# Mutating a nanobody against a Natrinema halobacterial output domain

The target is a halobacterial output domain-containing protein from Natrinema.

Target sequence: MTGNDSSSTTNSRDDDSAGGFYTVHCDWNSTDSPSSAVVRAVADVTGRDVTAIQPLYEAIDPDALDRFLTHGKASARPRMLSFRFEHCDVTVDAEGRIDIKRLE

Starting nanobody (both chains are numbered sequentially): EVQLVESGGGVVQPGGSLRLSCAASGSISRILGMAWYRQAPGKQRELVALILSKGGTDSADSVKGRFTISRVNAKDTVYLQMNSLRPEDTALYYCYMRQLGDGDPVDYWGQGTLVTVSS

Predicted complex (target, then binder):
Amino acid sequence: MTGNDSSSTTNSRDDDSAGGFYTVHCDWNSTDSPSSAVVRAVADVTGRDVTAIQPLYEAIDPDALDRFLTHGKASARPRMLSFRFEHCDVTVDAEGRIDIKRLE
Amino acid sequence: EVQLVESGGGVVQPGGSLRLSCAASGSISRILGMAWYRQAPGKQRELVALILSKGGTDSADSVKGRFTISRVNAKDTVYLQMNSLRPEDTALYYCYMRQLGDGDPVDYWGQGTLVTVSS
């Protein structure tokens, strides 16, 4: 298990206005997966309990999301993956960045 | 084992269009995603576009707005629609697939199909 200092989701907020754009930084080498980090980040951004938002698999295959970003040769990994989830445009990259734009 | 068979390459004039296809066959289990890579002479292989089995896509900045990746689940086939082709797009285009084996992901590459953009 990794230490608590690097396991926490850290929010970097540059939101100057409503309807904003949110960025979360995660460590894909921790116990958290990209799929679980996305669900938590979207729940936080939308103000909903994690148990109340739609299942991620309705928007994107969570195993595919996890296994393309965190495993395999670097030359074969995508730089980022984009999808729509919970009325947000979500982008997840291989370095641990999650970008969330609320769409209404 | 899995085999990836590309088709649709050829010679086309600048501004033209091509559609590449790649069919996967063999020991198909759970496909995680498919992609197209390309390698021009004297250059490194680069990702062109990627599509996950459900949702999720990526594409190179140099092809955004011109190339579209799509997938037909029932056929284990991925397509690359290439529009507004430029001489810089001349390359050998490789199909790529990652699937889930007995626990670990396994990667497969096709033999490549040549695209030449020239008058």

All structures and effects here are computed by comparing predicted interfaces, not measured.

## 1. L32Y

The binder's L32, in CDR1, rests against the target's helical residues A64, R67 and F68. The predicted verdict on L32Y is strongly detrimental. No reliable pose emerges, perhaps because the larger ring cannot fit among this parent sequence's other interface side chains.

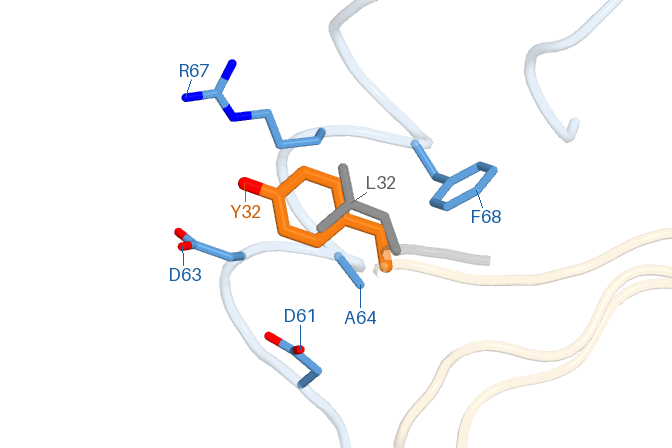
L32Y near target D61, D63, A64, R67 and F68, with the old side chain gray, the new one orange and the target's residues blue. Here and below, any dashes link polar atoms that lie close in one sampled model; only those that persist from model to model count as bonds in the text.

## 2. L32P

Proline now replaces the same helix-facing leucine. Predicted binding goes sharply down, again without a trustworthy pose. Proline restricts the backbone and lacks an amide hydrogen, so it may distort CDR1.

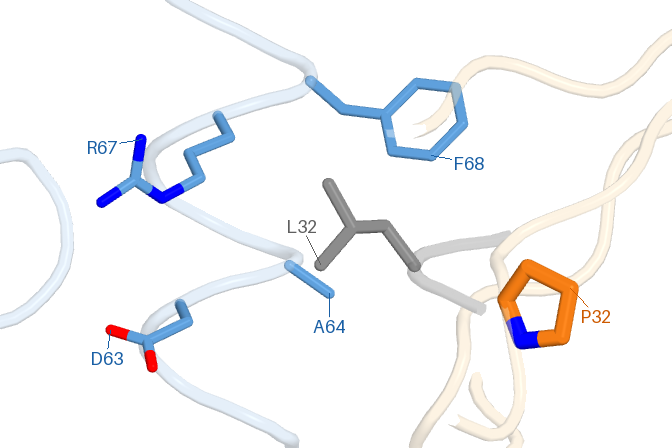
L32P, laid onto the parent's pose, near target D63, A64, R67 and F68.

## 3. R30L and G103K

R30 in CDR1 forms salt bridges with target D61 and D63, while G103 in CDR3 grazes target R67. Together, the mutations push predicted binding downward. L30 finds no stable contact, and K103 still only grazes R67. Lost charge pairing is a plausible cause, though lysine beside an arginine could also contribute.

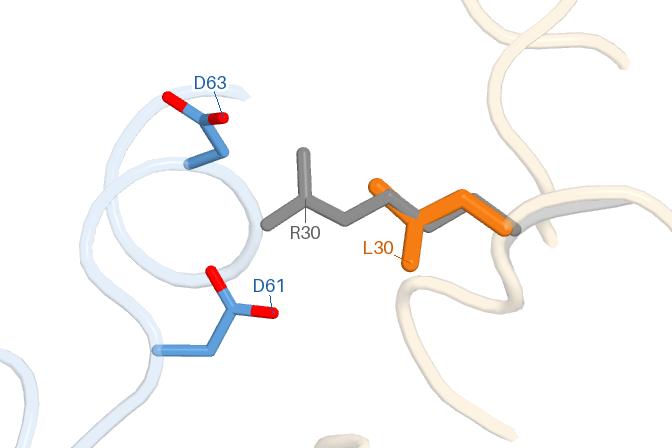
R30L with target D61 and D63.

## 4. R98F and G103L

R98 in CDR3 lies against target F68 and hydrogen-bonds to the backbone of target R67 and H71; G103 skims R67. With both mutations, the binder is predicted to bind more avidly, and this variant becomes the parent sequence.

F98 keeps only the F68 contact, L103 remains peripheral, and binder D58 gains a salt bridge with target R77 as a few other contacts lapse. An aromatic neighbor may suit F68 better than a charged one, but the pair shares the credit.

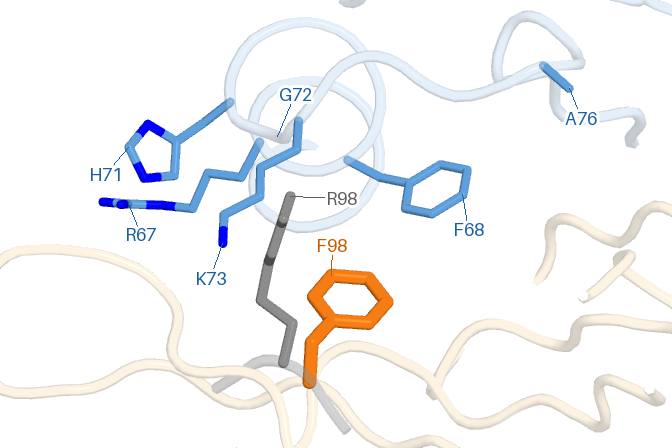
R98F with target R67, F68, H71, G72, K73 and A76.

## 5. K54N and P105R

K54 in CDR2 touches target E58 and hydrogen-bonds to the backbone of target Y57 and D61. P105 in CDR3 sits against target R67 and H71. On this prediction, the mutations would make binding much weaker. The pose is uncertain; asparagine may lack lysine's reach, or R105 may be repelled by R67.

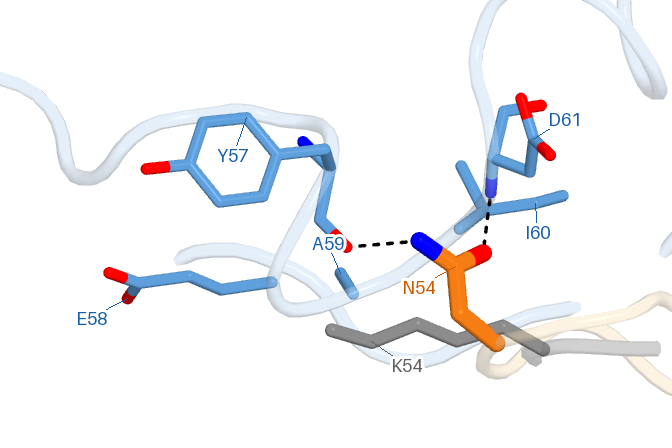
K54N with target Y57, E58, A59, I60 and D61.

## 6. P105F and D107E

Both positions are in CDR3, where P105 contacts target R67 and H71 and D107 has no lasting partner. The computed verdict is beneficial, and both mutations join the parent sequence.

F105 adds target F68 to the proline's contacts, and E107 forms a salt bridge with target R79. The ring probably covers more of the helix, while glutamate's extra carbon brings its charge within reach. Either or both could explain the gain.

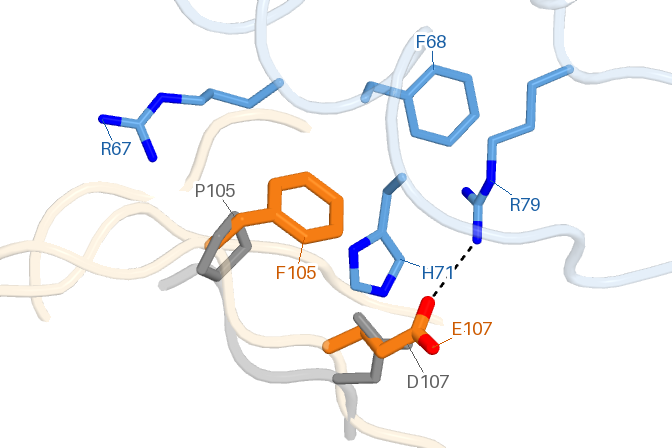
P105F and D107E with target R67, F68, H71 and R79.

## 7. L50R and L52W

In CDR2, L50 touches target F68, and L52 nestles among target I60, A64 and L81. Predicted binding falls steeply, and no dependable pose is found. This hydrophobic patch may reject the buried charge, the bulky tryptophan or both.

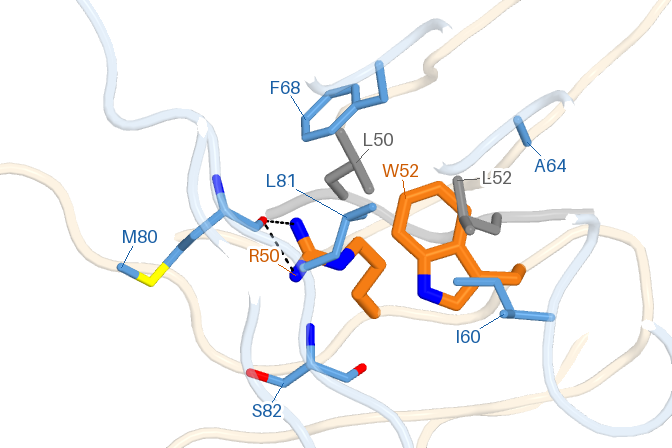
L52W and L50R with target I60, A64, F68, M80, L81 and S82.

## 8. R30N and K54H

R30 pairs with target D61 and D63, and K54 lies along target Y57, E58 and D61. These mutations drive modelled binding far downward. N30 has no consistent partner. H54 keeps both hydrogen bonds but leans on target I60 and D61 instead of E58. Removing two positive charges from an acidic surface is the likely cost.

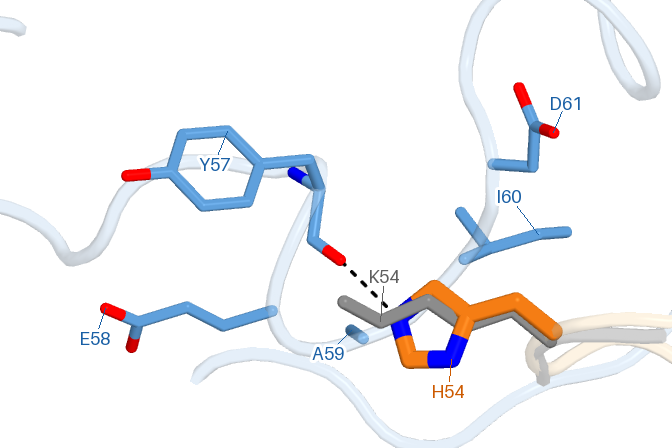
K54H with target Y57, E58, A59, I60 and D61.

## 9. F98L

The binder's F98 lies against target F68. With leucine there, the binder is expected to bind far less avidly. L98 still reaches F68, but binder Y96 loses a hydrogen bond to target R79, and binder K64 approaches the like-charged target R77. Hydrophobicity alone seems insufficient; the ring may help seat the surrounding interface.

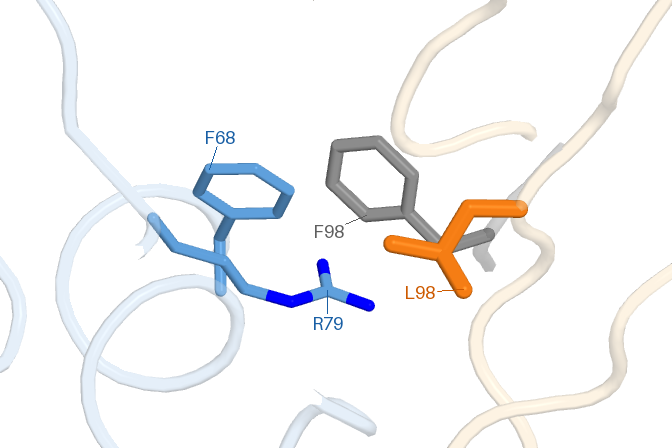
F98L with target F68 and R79.

## 10. F98L and F105Y

Both phenylalanines contact target F68, and F105 also covers target R67 and H71. The prediction has this pair making binding much weaker. L98 touches R67 and F68, Y105 retains only R67, and binder Y96 and E107 both release target R79. Since F98L alone is already costly, the tyrosine's share is unclear.

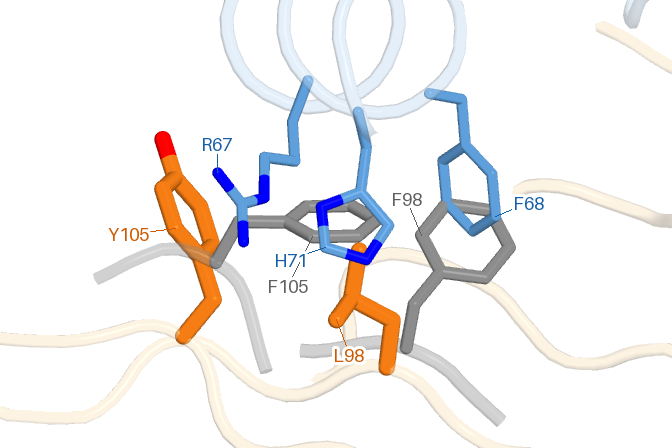
F105Y and F98L with target R67, F68 and H71.

## 11. D58Y and L103G

The binder's D58, in CDR2, forms a salt bridge with target R77 and touches target M80; L103 brushes target R67. The modelled verdict is detrimental. Y58 spreads over target P78, R79 and M80, G103 has no regular contact, and binder Y96 loses its bond to R79. The added packing apparently does not repay the lost polar interactions.

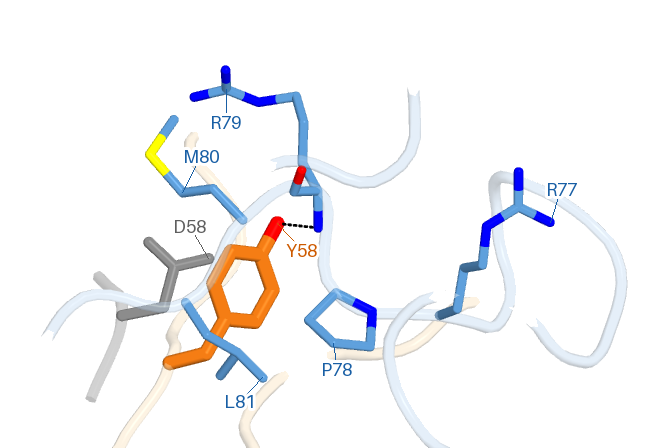
D58Y with target R77, P78, R79, M80 and L81.

## 12. L32Y

This mutation returns in a parent sequence with a changed CDR3, where L32 now rests on target D63 and A64. Predicted binding goes up, and Y32 is carried forward.

The tyrosine only skims target D61, and binder R30 loses its bridge to D63. However, binder L100 gains contact with A64, and the backbones of binder G101 and D104 hydrogen-bond to target R67. The benefit therefore looks indirect, with CDR3 settling against the helix. The contrast with variant 1 shows how much a mutation can depend on its neighbors.

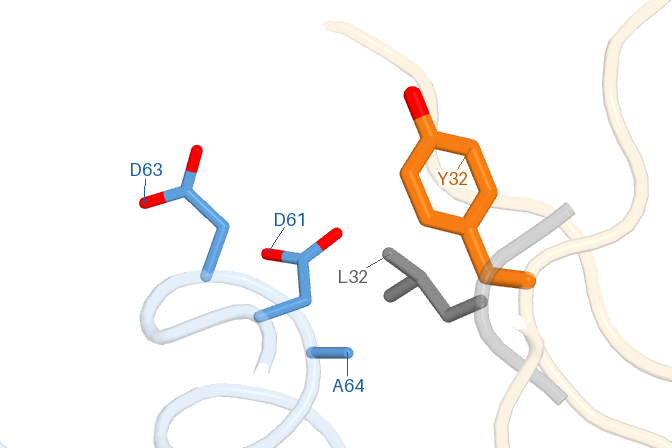
L32Y with target D61, D63 and A64.

## 13. G56Y

G56 in CDR2 lightly touches target A59, I60 and the strand from L81 to F83. Tyrosine pushes predicted binding a long way down. Y56 contacts target I60 and L81 and bonds to the S82 backbone, but the pose moves. Binder K54 and T57 lose their backbone pairings with target D61 and S82, suggesting that the ring pries the loop away.

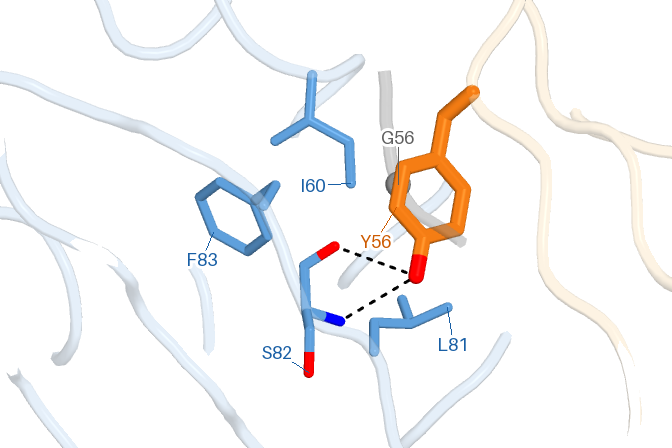
G56Y with target I60, L81, S82 and F83.

## 14. G55A and S59E

In CDR2, G55 grazes target A59 and I60, and S59 grazes target R77. With these mutations, the binder is predicted to bind far less avidly. No convincing pose remains to explain why. The loop may need glycine's flexibility, although the glutamate cannot be excluded.

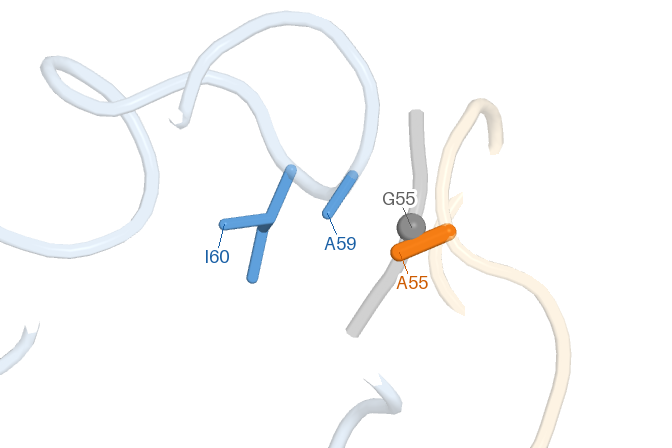
G55A with target A59 and I60.

## 15. Y96I

Y96 in CDR3 hydrogen-bonds to target R79. By this prediction, isoleucine would weaken binding greatly. I96 makes no persistent contact, and binder L52 and L100 lose touch with target A64 and D63, respectively. Tyrosine's length and hydroxyl probably both matter.

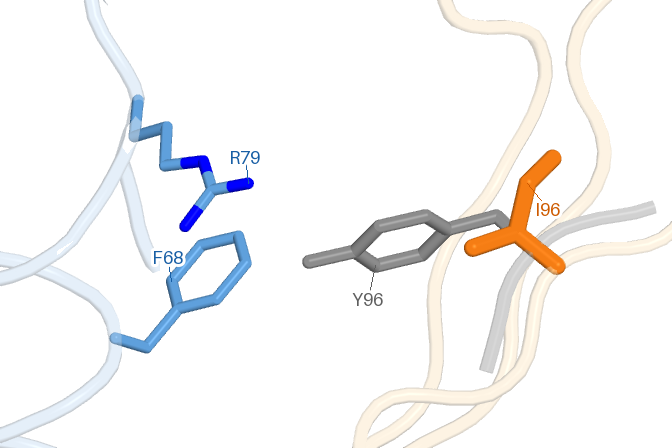
Y96I with target F68 and R79.

## 16. D58Y

Here the binder's D58, which pairs with target R77 and touches M80, is replaced alone. The computed verdict is heavily detrimental. Y58 keeps only M80, and binder Y96 and E107 both lose target R79. The aspartate seems to help hold this arginine-bearing loop against the binder.

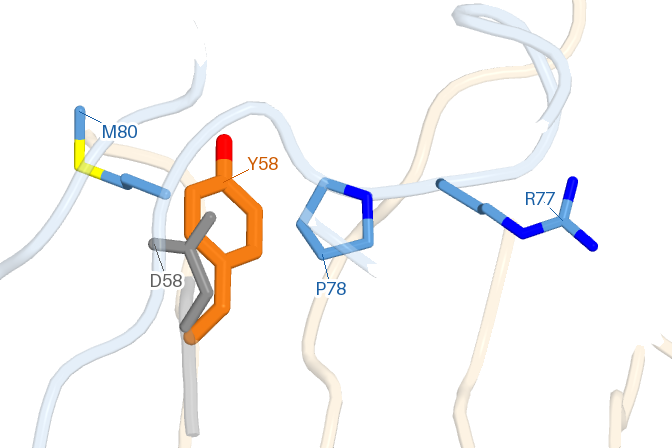
D58Y with target R77, P78 and M80.

## 17. L50F and T57W

In CDR2, L50 contacts target F68, and T57 pairs backbone to backbone with target S82. Expected binding drops sharply. F50 adds target L81, and W57 keeps the pairing while covering target S82 and F83. Yet binder D58 loses target R77 and binder Y96 loses R79, so the extra bulk may displace that target loop.

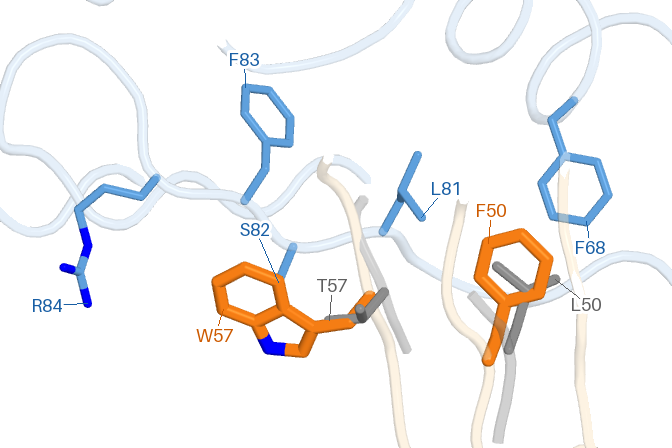
T57W and L50F with target F68, L81, S82, F83 and R84.

## 18. F98R

This mutation restores the starting arginine where F98 meets target F68. It sends predicted binding steeply downward. R98 touches F68 and bonds to the backbone of target A76, but the pose changes, breaking the links from binder D58 and Y96 to target R77 and R79. A positive charge may sit poorly near these arginines. Together with F98L, this supports phenylalanine at this position.

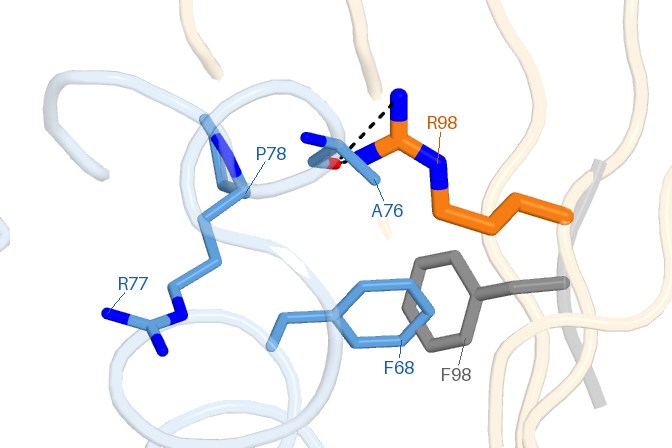
F98R with target F68, A76, R77 and P78.

## The best design

Variant 12 is the best overall, carrying L32Y, R98F, G103L, P105F and D107E. It has a confidently modelled interface and is predicted to bind far better than the starting nanobody.

Final sequence: EVQLVESGGGVVQPGGSLRLSCAASGSISRIYGMAWYRQAPGKQRELVALILSKGGTDSADSVKGRFTISRVNAKDTVYLQMNSLRPEDTALYYCYMFQLGDLDFVEYWGQGTLVTVSS

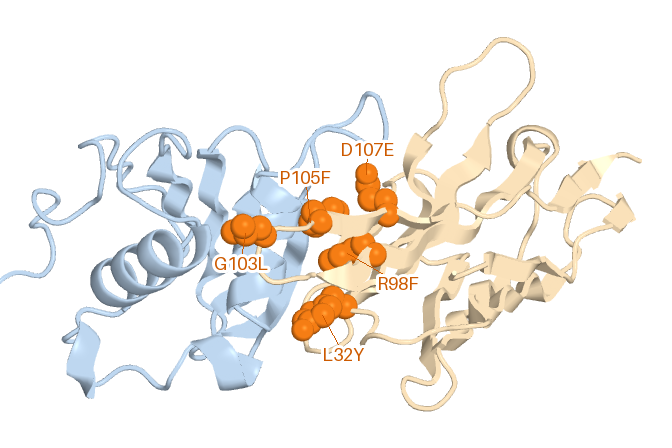
The final complex, with the target pale blue, the binder pale orange and side chains that differ from the start as orange spheres.

## What this target wants

The predictions favor a hydrophobic center, with binder F98, F105 and L50 around target F68, and binder L52 against target I60, A64 and L81. Binder L100 and the CDR3 backbone engage the helix around target R67. Tyrosine at binder position 32 is favored only with the revised CDR3.

Around that center, they favor complementary polar groups: binder D58 for target R77, and binder Y96 and E107 for target R79. Binder R30 and K54 appear worth keeping near the target's acidic patch, though both were changed only in pairs, and R30's role in the final design is less clear. CDR2 seems to need its glycines at 55 and 56, which may allow binder K54 and T57 to pair with the target's backbone.

The predictions argue against proline at binder position 32, leucine or arginine at 98, and added bulk in CDR2, especially where new packing costs the bonds to target R77 and R79.